Scientist: This site on an immunity 22 family protein from Flavobacterium mixes a strand's backbone hydrogen-bonding groups with aromatic rings and charged loops. How does a 67-residue minibinder satisfy such different chemistries?

The target is MGKYDGPYFETDNNVVSIWLAKTEYKKIPEDYWVENYEGEDDEAWNQFSNDFGFGSYNTDLVESFYDNTNFSKISTNNLLKFLSFSKSFIDAAKEKAEKLLIKESSYAYLIYNFEYDPLTTGITENNLFTFLGAFKFDKNSDSVEYFFNV

The starting binder is DPSEFYGKPLSKELKEKFLEEFKEHVEKNPTPENKKNLEIMKKLFKYVLENGLGMSISKDFYEKVFQ

Predicted starting complex, target first:
Amino acid sequence: MGKYDGPYFETDNNVVSIWLAKTEYKKIPEDYWVENYEGEDDEAWNQFSNDFGFGSYNTDLVESFYDNTNFSKISTNNLLKFLSFSKSFIDAAKEKAEKLLIKESSYAYLIYNFEYDPLTTGITENNLFTFLGAFKFDKNSDSVEYFFNV
Amino acid sequence: DPSEFYGKPLSKELKEKFLEEFKEHVEKNPTPENKKNLEIMKKLFKYVLENGLGMSISKDFYEKVFQ
């Protein structure tokens, strides 16, 4: 599926899409998110968007947090609480993780203002990542203060 | 160029550069919010580096803290 063939999930709504790794950090290819600006239009944007069945997206809207040492699993709470605006979405994300039986992960990948829809793509997970969900967030909430001020 | 700071994992060198630029921003705009954010970012980057973790920040976060 080409990088300009879509589907596209960017939105003006304040929704963040979250993926959690199923594996240790070092099993993720080093170039998994490398952008294919110069390739043919029918080539994928990056390996991640190809795996999850969507076209190009604004990588400026991405945040990530991960353990890049050994395969260390971090609780979902500790993995997400350092992300921007996390106070506004972390409870909903934790509730969803509990329903999916995901207690911990090594890597969180977030795209802000992006509403991924697995009903459209038919893809909820691959061998590296599970789509956790899309959650409303508030740009006025404090995230880093949440980490240190609990 | 601000775009070096967002969307991609931050190296140790980029974290240090971010903190220096944010420190200068706080010196020019010494609001209580900016001072608090500087101390929080110092603690976050120290925690990340000390524990072998990695992170990136979004453009929206960058723009919020540098206002």

Colleague: All structures and binding effects here are computed predictions, not measurements. The binder's short strand pairs with target Ser64 and Tyr66, while its second and third helices reach target Phe82 and Phe85. Each mutant is built on and compared with the incumbent, the best design so far.

Scientist: Take Tyr47Arg and Phe61Gln. The binder's Tyr47 rests on target Phe82, and its Phe61 on target Ser84 and Val144.

Colleague: The mutant comes out far behind in the prediction, with no reliable placement. Replacing both rings with polar groups probably costs hydrophobic contact.

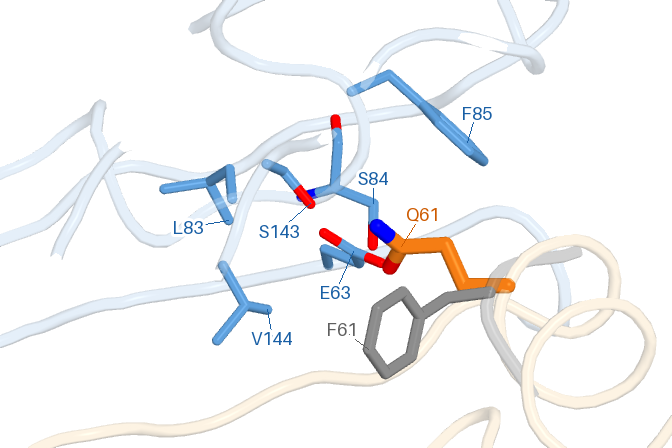
Phe61Gln, overlaid on the earlier pose near target Ser84, Phe85 and Val144, with the old side chain gray, the new orange and target residues blue. The close-ups each come from a single predicted structure, whose polar contacts are dashed; a bond that most other predictions lack is treated as absent in the text.

Scientist: What about Asn51Leu, Leu53Ile and Asp60Glu? Binder Asn51 grazes target Thr69, strand residue Leu53 lies against target Phe65 and Asp67, and binder Asp60 meets target Phe85 and salt-bridges to Lys139.

Colleague: The modelled interaction gets much weaker. Leu51 remains peripheral, Ile53 keeps its partners, and Glu60 keeps the bridge while hydrogen-bonding to target Asn113. Binder Leu44 and Val48 lose their aromatic partners, so the second helix may sit less well.

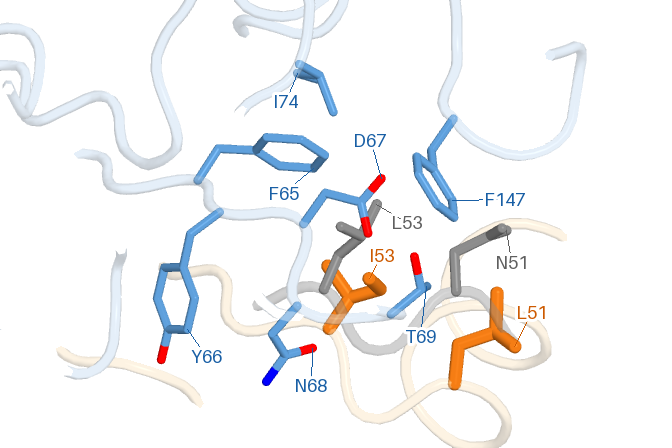
Leu53Ile and Asn51Leu near target Phe65, Asp67 and Thr69.

Scientist: And Ile40Val with Asp60Pro? In the second helix, Ile40 touches target Val144, Glu145 and Phe148, while binder Asp60, in the third, has that salt bridge.

Colleague: This comes out ahead in the prediction and becomes the incumbent. Val40 retains only target Phe148, and Pro60 gives up the bridge but contacts target Leu61 and Phe85. Those neighbours may prefer a nonpolar residue, though either substitution could be responsible.

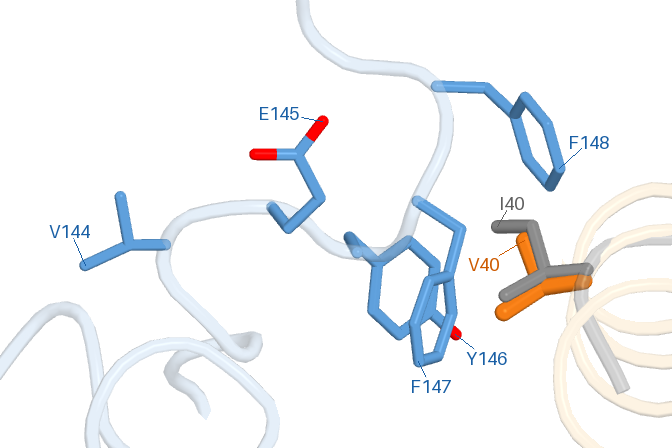
Ile40Val near target Val144, Glu145 and Phe148.

Scientist: How about Leu44Ile and Tyr47Leu, in the second helix? Leu44 now brushes target Phe65, and Tyr47 rests on target Phe82.

Colleague: That is expected to be a much weaker binder. Ile44 reaches target Phe147, but Leu47 finds no lasting partner, suggesting that the ring's reach matters.

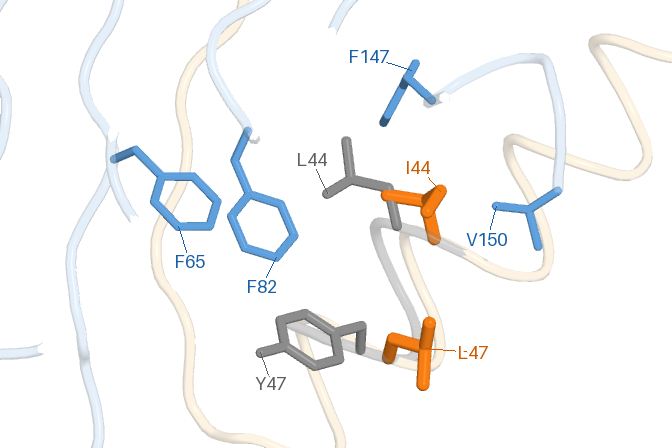
Leu44Ile and Tyr47Leu near target Phe65, Phe82 and Phe147.

Scientist: Then Gly52Ser and Leu53Val? Binder Gly52 makes backbone hydrogen bonds with target Asn68 and Thr69, just before Leu53.

Colleague: The prediction puts it far behind. Ser52 bonds only to target Asn68, and Val53 keeps target Phe65 but loses Asp67. The entry to the strand may need glycine's flexibility, leucine's length, or both.

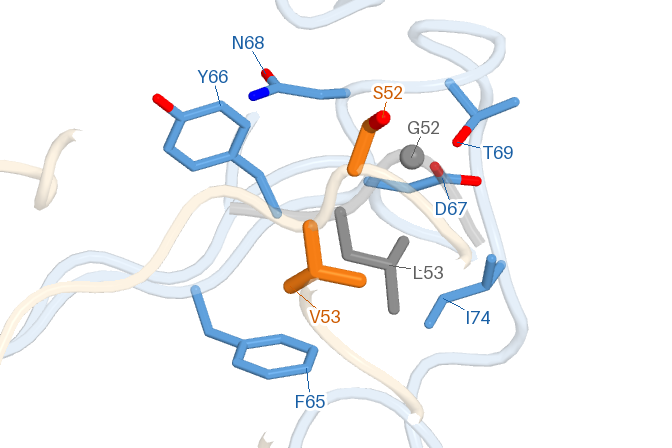
Leu53Val and Gly52Ser near target Phe65, Asp67 and Asn68.

Scientist: Consider Tyr6Trp, Val48Leu and Met55Pro. Binder Tyr6 touches target Asp60, while Val48 and Met55 contact target Phe65.

Colleague: The modelled interaction weakens sharply, and no dependable pose emerges. Proline lacks an amide hydrogen and may distort the strand, but the other substitutions could contribute.

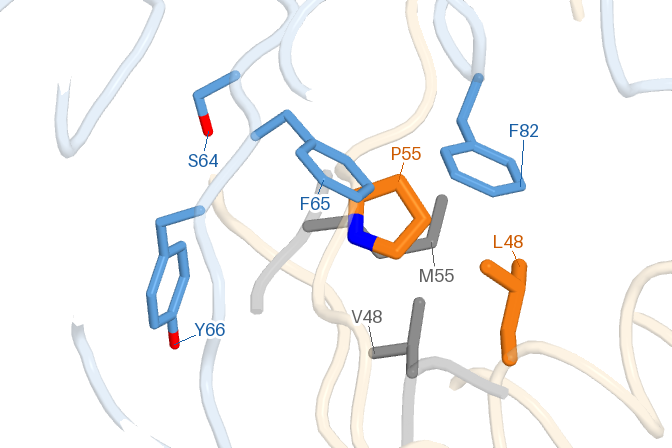
Met55Pro and Val48Leu near target Phe65 and Tyr66.

Scientist: What of Glu27Lys, Glu33Lys and Pro60Leu? Neither helical glutamate has a steady partner, and Pro60 touches target Leu61 and Phe85.

Colleague: This is expected to be a stronger binder, so it takes over as incumbent. Leu60 adds target Tyr112 and Phe137, plausibly filling an aromatic pocket, and binder Ser58 regains hydrogen bonds to target Glu63. The lysines make no steady contact, though their charge might help with this acidic target.

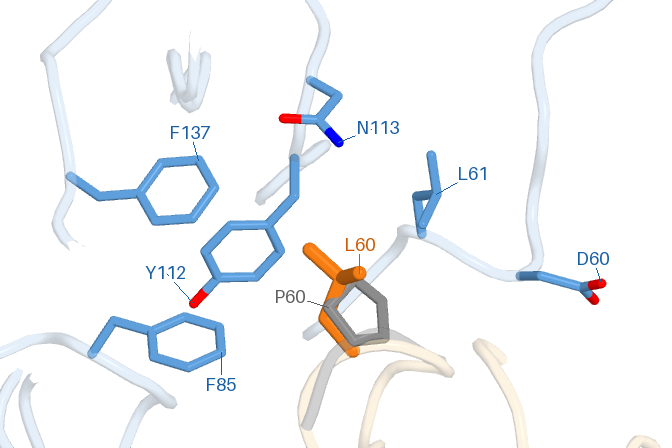
Pro60Leu among target Leu61, Phe85, Tyr112 and Phe137.

Scientist: Suppose we take Val48Pro and Leu60Pro. Binder Val48 now only skims target Phe65, and Leu60 occupies that pocket.

Colleague: It falls far behind in the prediction. Pro60 loses target Tyr112 and Phe137, while Pro48, just brushing target Asn68, probably disturbs the second helix.

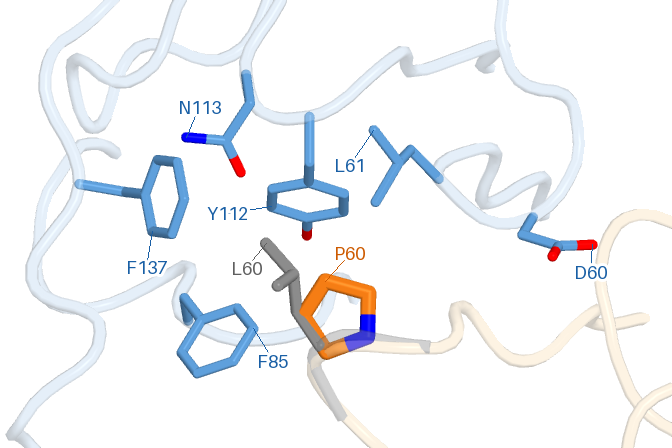
Leu60Pro near target Phe85, Tyr112 and Phe137.

Scientist: And Leu44Lys with Lys64Ala? Binder Leu44 lies against target Phe82, and Lys64, in the third helix, grazes target Phe85 and the loop from Lys139 to Asp142.

Colleague: The modelled interaction is essentially unchanged, so the incumbent stays. Lys44 hydrogen-bonds to the backbone of target Phe82 and contacts Phe147, while Ala64 meets target Phe85. These gains may offset binder Ser58 losing target Glu63.

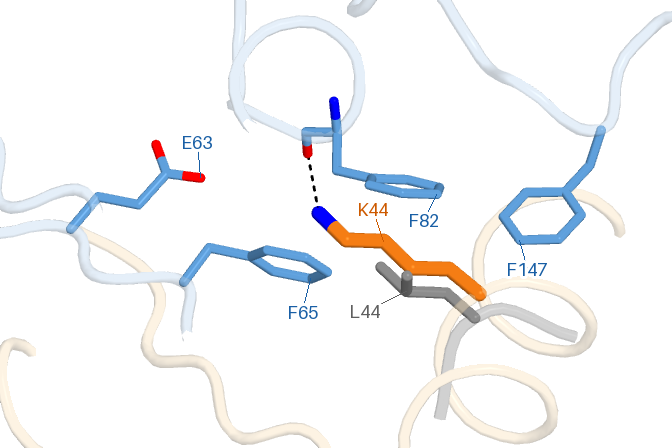
Leu44Lys near target Phe82 and Phe147.

Scientist: What happens with Lys36Gln, Ser56Asn and Ile57Glu? Binder Ser56 hydrogen-bonds to target Ser64. Lys36 lightly touches target Asn149, as Ile57 does target Val62 and Glu63.

Colleague: A much weaker binder is expected, with no convincing pose. Asn56 may fit the strand pairing poorly, and Glu57 could repel target Glu63.

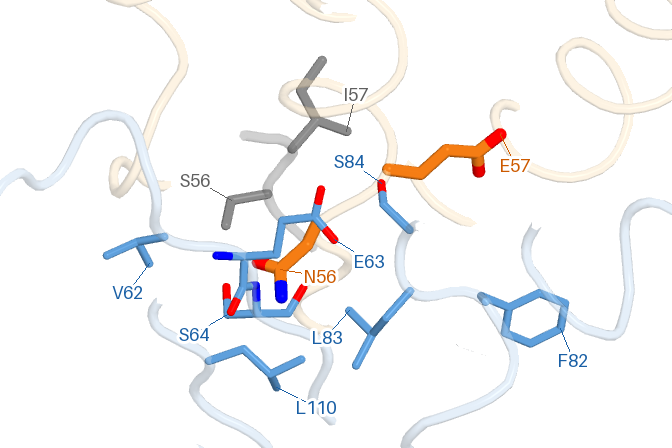
Ser56Asn and Ile57Glu, overlaid on the earlier pose near target Glu63 and Ser64.

Scientist: Take Tyr47Phe and Leu53Gly, where the old residues cover target Phe82 and Phe65, respectively.

Colleague: The pair comes out far behind in the prediction. Phe47 keeps its partner, but Gly53 loses target Phe65 and only skims the nearby residues. The missing leucine side chain is the likelier cause.

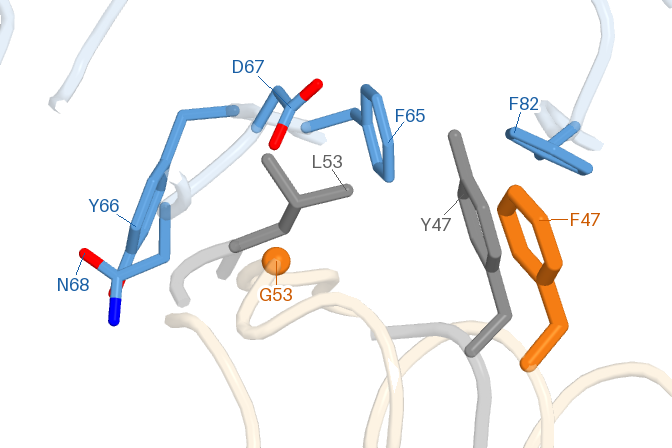
Leu53Gly and Tyr47Phe near target Phe65, Asp67 and Phe82.

Scientist: How do Val40Ile and Leu60Asp fare? Binder Val40 now has no steady partner, while Leu60 sits in the pocket.

Colleague: The modelled interaction gets weaker. Ile40 reaches target Tyr146 and Phe147, and binder Asp60 recovers the bridge to target Lys139 but abandons the pocket. The ion pair seems a poor exchange for that nonpolar contact.

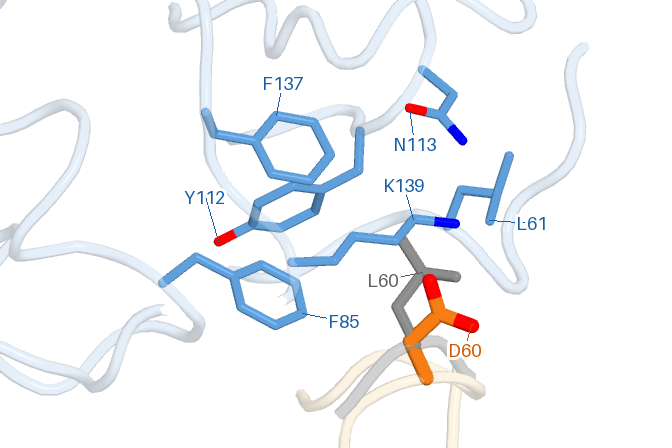
Leu60Asp near target Phe85, Tyr112 and Lys139.

Scientist: And Pro9Ser with Ser56Asp? Pro9, in a binder loop, leans on target Tyr66, and Ser56 bonds to target Ser64.

Colleague: The prediction leaves this far behind. Both new residues hydrogen-bond to those same partners, but binder Ser58 loses target Glu63. The tolerated mutant with Lys44 shows that loss too, so contacts alone don't explain it. Asp56 may add repulsion near that glutamate.

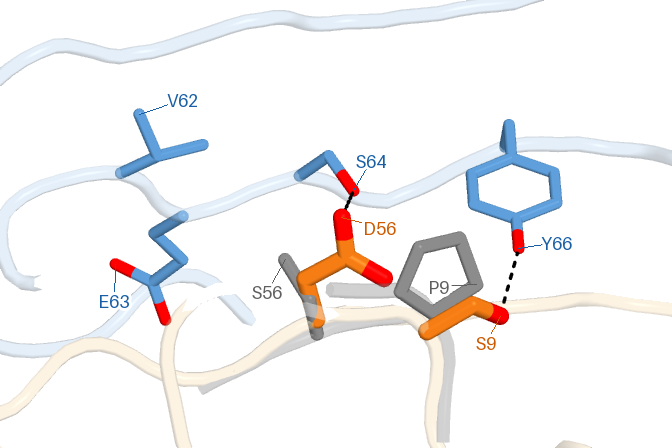
Ser56Asp and Pro9Ser near target Glu63, Ser64 and Tyr66.

Scientist: What about Met41Ala, Leu53Glu and Leu60Pro? Binder Met41 has no lasting contact, Leu53 meets target Phe65 and Asp67, and Leu60 fills the pocket.

Colleague: It is expected to be a far weaker binder, and its placement is uncertain. Glu53 would put charge beside a ring and an aspartate, probably compounding the shorter reach of Pro60.

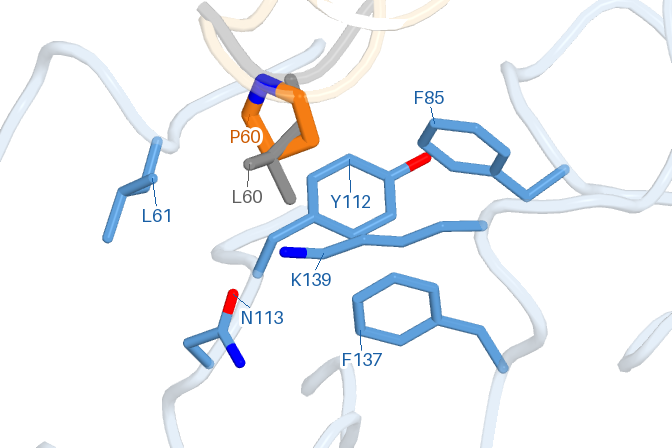
Leu60Pro near target Leu61, Phe85 and Tyr112.

Scientist: Then Pro9Asn and Leu60Met, again changing the residues at target Tyr66 and the pocket?

Colleague: This mutant comes out behind in the prediction. Asn9 hydrogen-bonds to target Tyr66, and Met60 keeps the pocket's rings but misses target Leu61. Leucine's branching may fit better, or proline's rigidity may be missed.

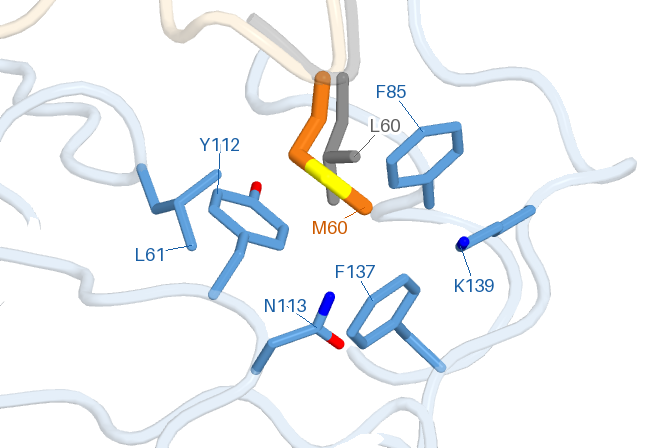
Leu60Met near target Leu61, Phe85, Tyr112 and Phe137.

Scientist: Consider Lys36Pro, Ser58Lys and Lys59Tyr. Binder Lys36 grazes target Asn149, Ser58 touches target Leu61 and bonds to Glu63, and Lys59 pairs its backbone with target Asp60.

Colleague: The modelled interaction becomes far weaker, without a trustworthy pose. Lysine may be too bulky at binder position 58, and Pro36 may disrupt the second helix.

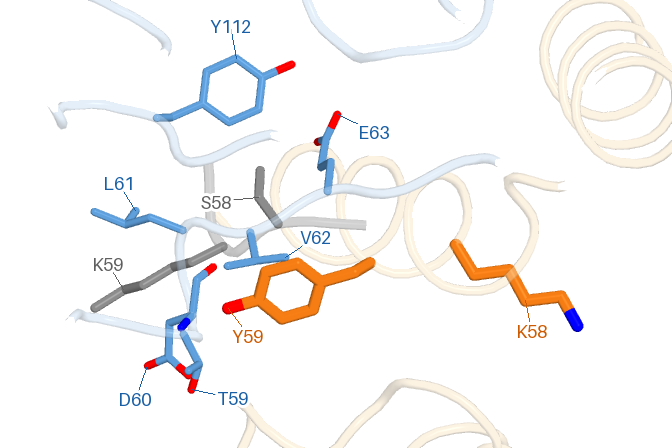
Ser58Lys and Lys59Tyr, overlaid on the earlier pose near target Asp60, Leu61 and Glu63.

Scientist: And Pro9Arg, Val48Thr and Lys59Tyr? The old residues meet target Tyr66, Phe65 (lightly) and Asp60, respectively.

Colleague: A weaker binder is expected. All retain those partners, Thr48 more firmly, and Arg9 adds a hydrogen bond to target Tyr25, so contacts don't explain the decline. The pose survives, suggesting Tyr59 alone doesn't account for the previous mutant's collapse.

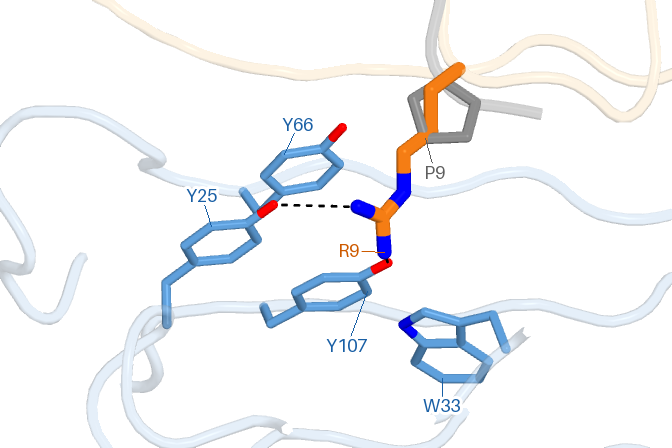
Pro9Arg near target Tyr25 and Tyr66.

Scientist: Which design is best overall?

Colleague: The one carrying Glu27Lys, Glu33Lys, Ile40Val and Asp60Leu. It comes out far ahead of the start in the prediction, with a confidently modelled interface.

Its sequence is DPSEFYGKPLSKELKEKFLEEFKEHVKKNPTPKNKKNLEVMKKLFKYVLENGLGMSISKLFYEKVFQ

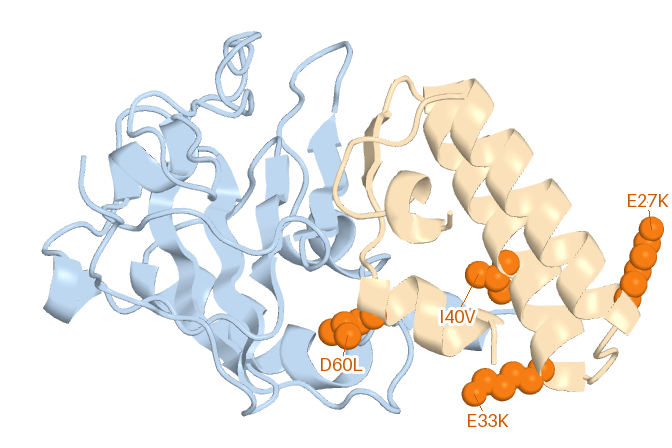
The final complex, with the target pale blue, the binder pale orange and side chains that differ from the start as orange spheres.

Scientist: So what does this target want?

Colleague: The predictions favor backbone pairing from binder Gly52, Gly54, Ser56 and Lys59, with small serines at 56 and 58 bonding to target Ser64 and Glu63. They favor leucine at binder position 60 among target Leu61, Phe85, Tyr112 and Phe137, and leucine at 53 over target Phe65. Binder Tyr47 against target Phe82, Phe61 against target Ser84 and Pro9 against target Tyr66 look worth keeping, while position 44 appears to tolerate lysine.

They disfavor prolines within the binder's strand or second helix, acidic residues along that strand or at 60, and shorter side chains at 53. Because the substitutions come in groups, each preference remains an inference.